Researcher: The target is a bacterial GYD domain-containing protein: MATYAVLYKYTAEGAKNIRDSVKRAGRIRQENARAGFKVRDVFWTQGSYDMLAIVEAPSEEAMMGAMLNVVAAGNVTSTIMRAFDATEMSRILAQTLPLSQVPKAGSGKARKAAARA

The starting binder is a nanobody: QVQLQESGGGLVQAGGSLRLSCATSTHIPSFATMAWFRQAPGKEREFVAVLFWASGDTDYANSVKNRFTISRDNAKNTVYLQMNSLKPEDTAVYYCAAGAGGFGFDDEKYYLNWGQGTQVTVSS

A model of the two together, with the target as the first chain:
């Protein structure tokens, strides 16, 4: 399961039914869970976007396919972002080459560390 | 691009049974949502049944509960609709639809892929 942040904007058609979106929040979670998606949170937002959802999906293909169906209904447009939590980011950072380990000239250990990164 | 082909429609007397099939041209992914809709003459297309591929879970329109059963054969990439105790009110063109995710599973707007439909006619 991978985490995604999805930003939405209402279309003109979708804006006609804004009042119903809060009533549908619990249904959104339940319906997506049956399809193998976990909707962690849904927010209505101020600024350039109208809604934010935090979603766990089984794959990038699954997330894209589901979002294409949602967008095709004509009520919203979306922007999908792969998101990483602190645990995932710590794991990613542990795999990068540490900048502080650049050695002095003539040390073979620094070249091994760099080649392994 | 999933291509869908329905089959198994026909004429049947009230109280009878039919089994519809929906074959796909490609492997059905685990996140797929497979559904049947129907449209009677002069009426809007309405939800009949859904199968969520990931969980195997199913749901039905109230008008068909306990008479219709949606099922699958993963090896054949095929979805079935077993229709028992058929009524004249079940007369319609039946459509197979494929989607992804669970949002709006009972709303035709949330399905991108549709078959051409198969006619079911139930005589009184």

How does it sit?

Modeller: All structures and binding effects here are predictions, and none is measured. Numbering runs sequentially along each chain, without an antibody scheme. The nanobody covers a largely helical surface. Its CDR2 gathers around target R34, with salt bridges from D57 and D59 and hydrogen bonds from S55 and T58. In CDR1, F31 rests against target F37, E61 and A62. CDR3 spans the target's R24 to N32 and G65 to A73 stretches.

Researcher: Each candidate is compared with the incumbent, the best design so far. What does F103E in CDR3 do?

Modeller: It makes the nanobody more likely to bind, by the model, and becomes the incumbent. The phenylalanine lay against target R24 and I28. Glutamate keeps I28, reaches V70 and makes a backbone hydrogen bond to N32. The binder's backbone bond to target N69 also shifts from L112 to A100, so the loop may be settling differently.

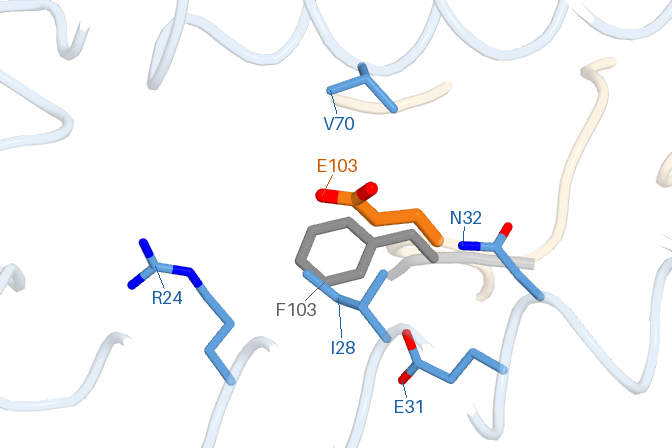
F103E near target R24, I28, N32 and V70, with the old side chain gray, the new one orange and target residues blue. Throughout, dashed lines are the polar contacts of just the one model drawn; the discussion ignores those that don't recur across predictions.

Researcher: And F31Y in CDR1?

Modeller: Predicted binding is about the same, so the incumbent stays. Tyrosine keeps target E61 and A62 and adds F37, which the phenylalanine does not reach in the incumbent. The extra contact brings no evident benefit.

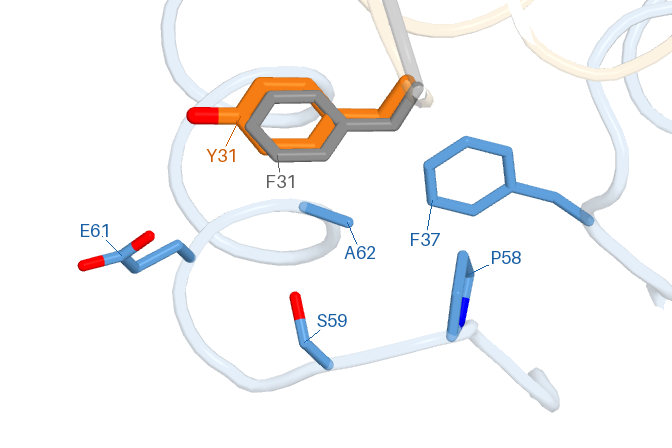
F31Y beside target F37, E61 and A62.

Researcher: What about G102D in CDR3?

Modeller: The model finds this candidate far less likely to bind. The glycine's backbone hydrogen-bonds to target N32, whereas the aspartate version cannot be placed reliably. The loop may need glycine's small size or flexibility here.

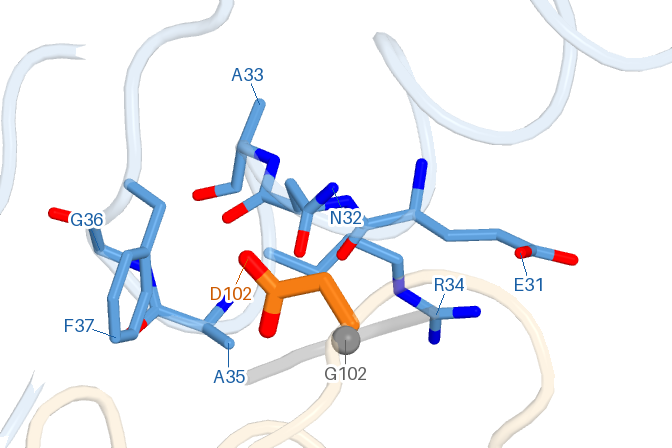
G102D laid onto the incumbent's pose, near target E31, N32 and A35.

Researcher: How does Y110L, further along CDR3, fare?

Modeller: Binding becomes far less likely in the prediction. Tyrosine covers target V70 and A73, and with leucine no dependable binding arrangement emerges. Leucine is hydrophobic too, but perhaps cannot replace the broad ring.

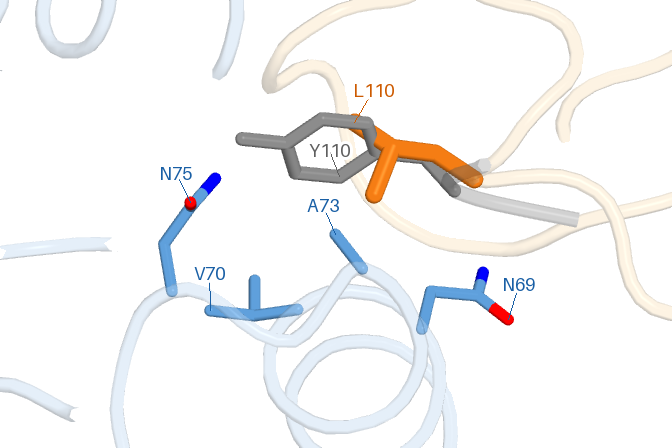
Y110L beside target V70 and A73.

Researcher: Suppose the binder takes E103L.

Modeller: It is less likely to bind, by the model. Leucine still touches target I28 and V70, but the backbone bond to N32 disappears. Hydrophobic contact alone seems not to reproduce what glutamate offers.

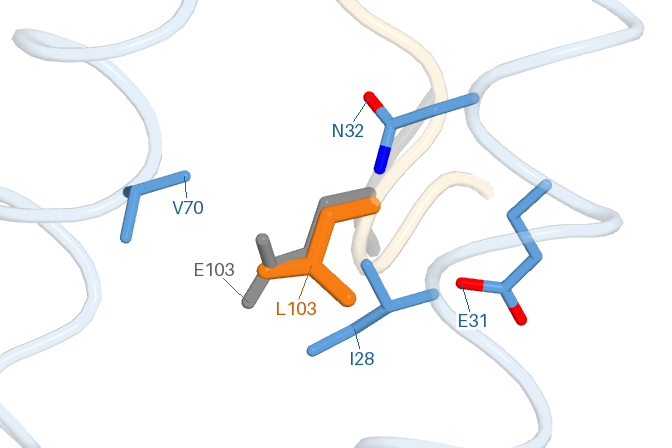
E103L near target I28, N32 and V70.

Researcher: What happens with F31Y and the CDR2 mutation W53Y together?

Modeller: The pair is predicted to be more likely to bind, and both carry forward. Binder residue 31 keeps target A62 but loses E61, while residue 53 has no consistent target contact before or after. Binder A54 gains target A35, and G104 loses a backbone bond to target E31. F31Y alone was neutral, but without W53Y alone, its effect cannot be separated from that of the combination.

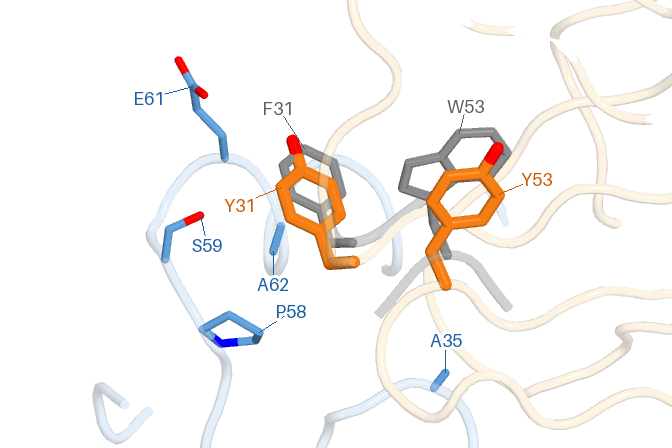
F31Y and W53Y, with target A35, E61 and A62.

Researcher: And G101W with E103H, both in CDR3?

Modeller: By the model, that candidate is far less likely to bind. G101 only grazes target N32, A35, F37 and A66, and E103 contacts I28 and V70. After the mutations, the placement is uncertain. Tryptophan could crowd the glycine's space, but either change might be responsible.

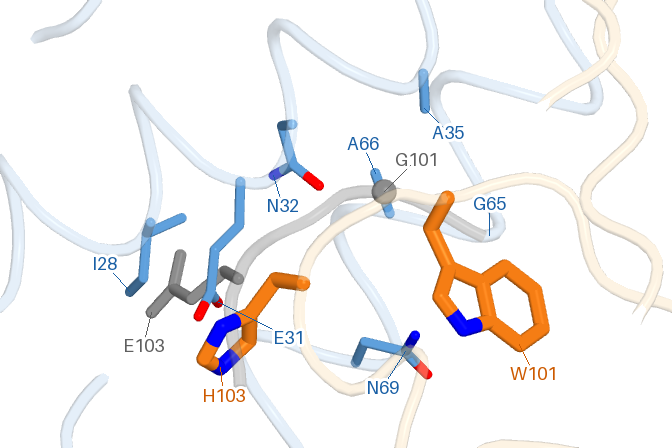
G101W and E103H among target I28, N32, A35 and A66.

Researcher: What comes of G99R in CDR3?

Modeller: The predicted chance of binding falls sharply. Arginine turns a faint touch on target N69 into full contact. Binder Y31 gains target P58, A100 gains G65, and E103 forms a salt bridge with R24 while losing V70. These contacts do not explain the drop, though a long, charged side chain may strain the loop.

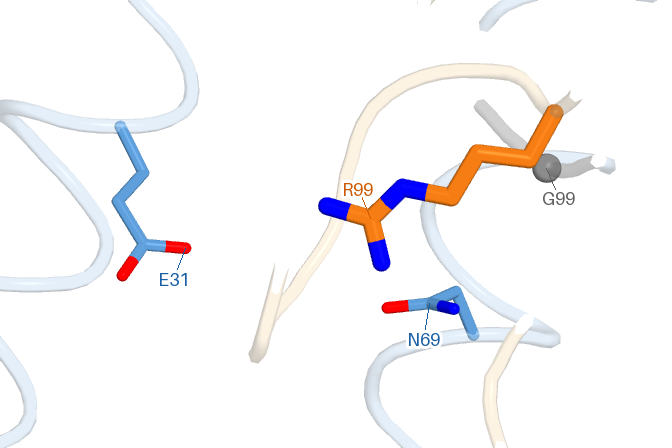
G99R near target E31 and N69.

Researcher: How about E103W in the binder?

Modeller: The model rates it less likely to bind. Tryptophan retains target I28 and V70 and extends to Y8. As with phenylalanine and leucine, a hydrophobic side chain does worse than glutamate, even with this added reach.

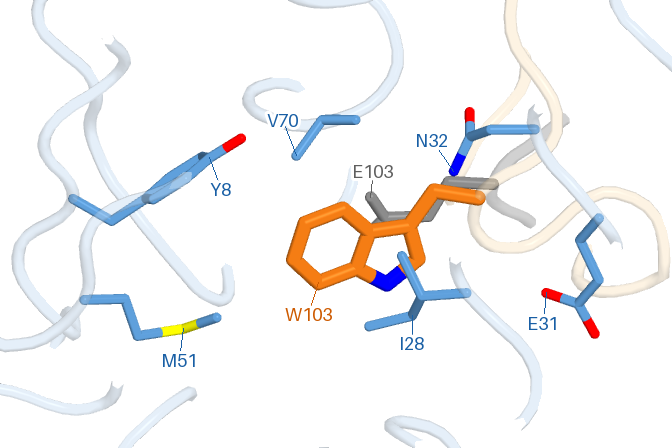
E103W beside target Y8, I28 and V70.

Researcher: What does Y111T do in CDR3?

Modeller: It leaves the nanobody far less likely to bind, according to the model. The tyrosine merely brushes target N69, yet with threonine the complex has no trustworthy geometry. So slight a contact does not account for this, and the ring may instead support the loop's shape.

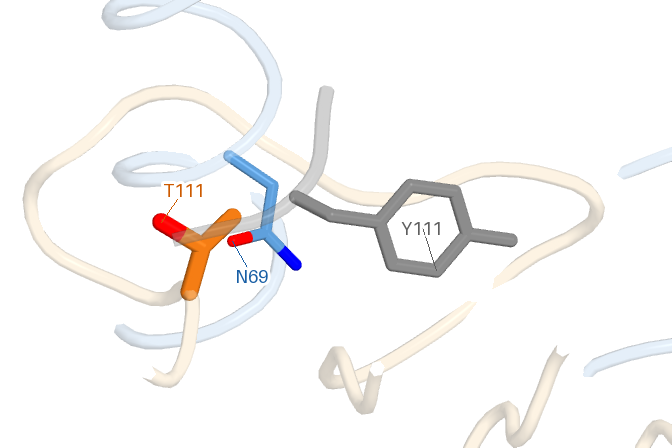
Y111T laid onto the incumbent's pose, beside target N69.

Researcher: And S55W in CDR2 combined with Y110F?

Modeller: Together they are less likely to bind in the model. Serine touched target R34 and hydrogen-bonded to its backbone, and tryptophan gives up both for contact with G36. F110 keeps target V70 and A73. Binder Y31 gains target F37, A100 gains G65, and G104 regains its bond to E31. The lost R34 bond is a plausible cost, but neither mutation is isolated.

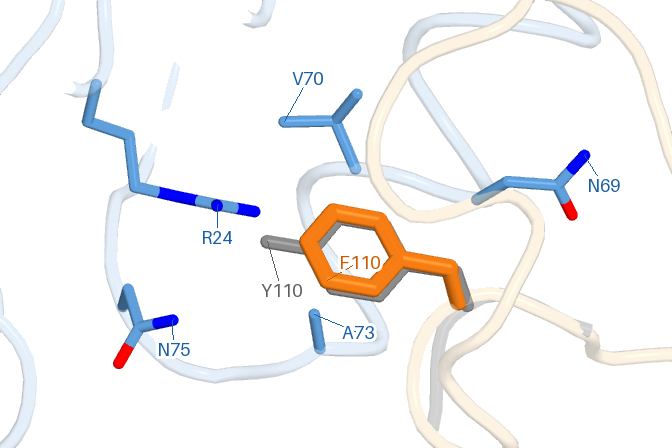
The Y110F mutation of this pair, beside target V70 and A73.

Researcher: What about G99A in the binder?

Modeller: This candidate is more likely to bind, by the model, and takes over as incumbent. Alanine sits against target N69, which glycine hardly reached. The gains at binder Y31, A100 and G104 seen with S55W and Y110F recur, so they alone do not ensure improvement. A methyl group may fill a small gap or steady the loop without arginine's bulk and charge.

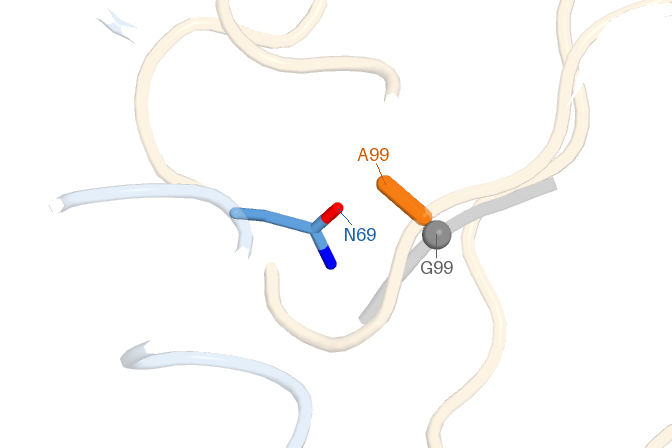
G99A beside target N69.

Researcher: How does Y31L in CDR1 compare?

Modeller: Binding is predicted to be less likely. Leucine trades target F37 and A62 for P58. Binder L112 gains target N69, but A100 loses A66, and G102 and E103 both lose their bonds to N32. The aromatic ring may help position the whole interface.

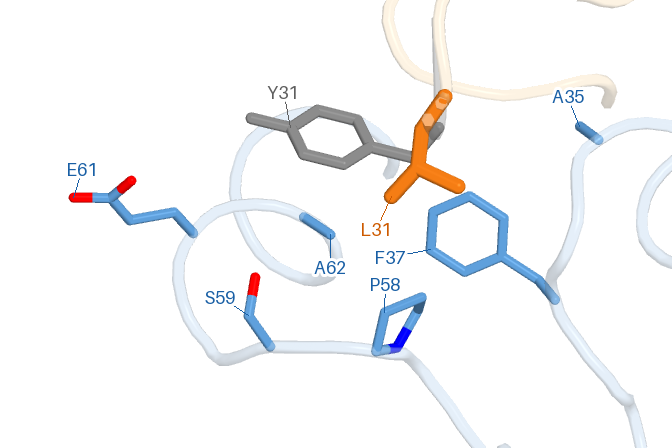
Y31L near target F37, P58 and A62.

Researcher: And Y31E at the same position?

Modeller: The model makes that one far less likely to bind. Glutamate keeps target A62 and adds P58 but loses F37, and binder A100 again loses target A66. Besides removing the ring, it puts a negative charge near target E61, which may explain the larger drop.

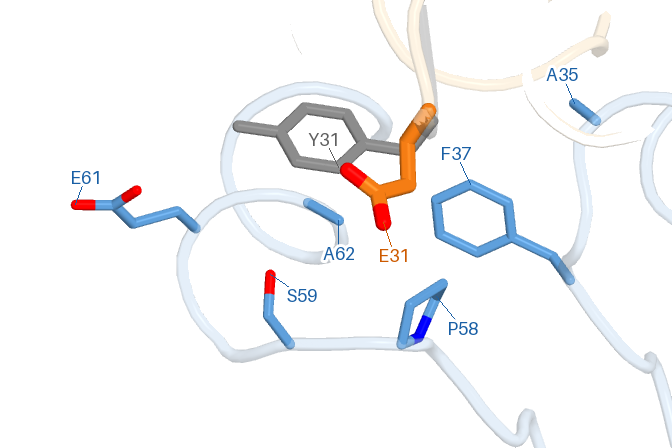
Y31E near target F37, P58, E61 and A62.

Researcher: What follows from G102A with L112Y, both in CDR3?

Modeller: A far lower predicted likelihood of binding. G102 bonded to target N32 and L112 nestled against L68 and A72, but the new candidate cannot be positioned with confidence. Either larger side chain could disturb the fit, and the two cannot be told apart here.

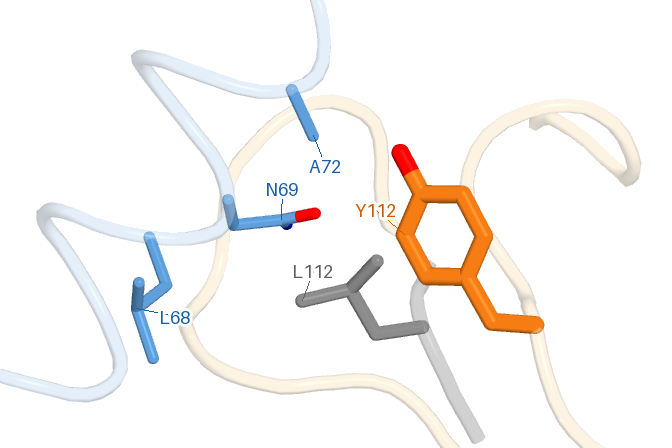
The L112Y mutation of this pair, near target L68, N69 and A72.

Researcher: What if the binder carries G101N?

Modeller: It is far less likely to bind, by the model. Glycine skims target N32, A35, F37 and A66, while asparagine yields no reliable complex. This time the mutation stands alone, suggesting that the position has little room or needs glycine's backbone freedom.

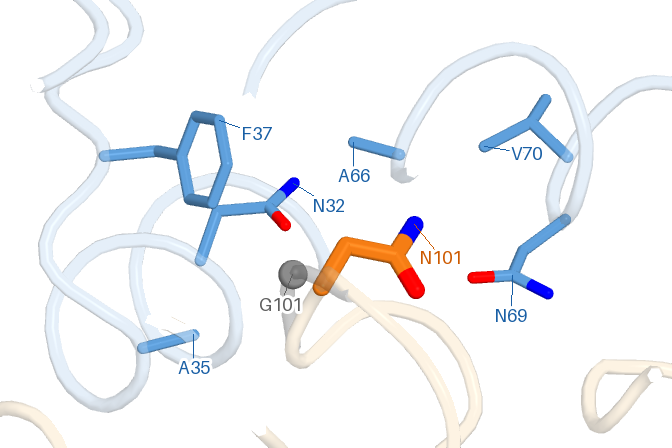
G101N among target N32, A35, F37 and A66.

Researcher: And E103K in the binder?

Modeller: Predicted binding becomes far less likely. Glutamate contacts target I28 and V70 and bonds through its backbone to N32, whereas the lysine version has no convincing placement. Repulsion from nearby target R24 would fit the order of acidic above hydrophobic above lysine, although the incumbent shows no salt bridge there.

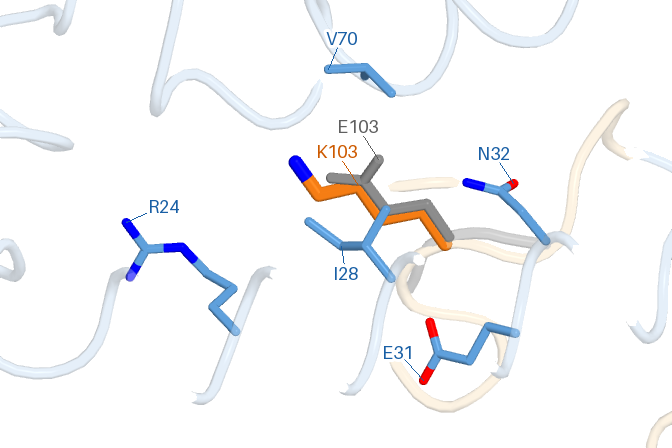
E103K near target R24, I28, N32 and V70.

Researcher: Which design is best overall?

Modeller: The one carrying F31Y, W53Y, G99A and F103E. Its interface is confidently predicted, and by the model it is far more likely to bind than the start. Its sequence is: QVQLQESGGGLVQAGGSLRLSCATSTHIPSYATMAWFRQAPGKEREFVAVLFYASGDTDYANSVKNRFTISRDNAKNTVYLQMNSLKPEDTAVYYCAAAAGGEGFDDEKYYLNWGQGTQVTVSS

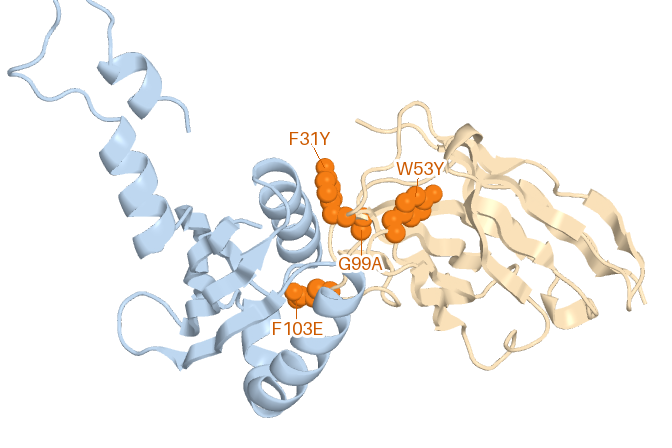
The final complex, with the target pale blue, the binder pale orange and the side chains that differ from the start as orange spheres.

Researcher: What does this target want from a binder?

Modeller: The predictions favor an aromatic residue at binder 31, against target F37 and A62. They retain the polar CDR2 cluster around target R34, with S55 and T58 making hydrogen bonds and D57 and D59 making salt bridges, though of these only S55 is varied, and only in a pair. Y53 is favored alongside Y31 despite lacking a steady contact.

In CDR3 they favor alanine at 99 against target N69, glycines at 101 and 102 near N32, and glutamate at 103 beside I28 and V70. Y110 covers target V70 and A73, Y111 matters despite little contact, and L112 meets L68 and A72. Binder D106 remains close to target E31, a like-charge pairing that no candidate addresses.

The predictions argue against arginine at 99, replacing either glycine, hydrophobic residues or especially lysine at 103, and removing the rings at 31, 110 or 111. Extra contacts alone are a poor guide on this surface.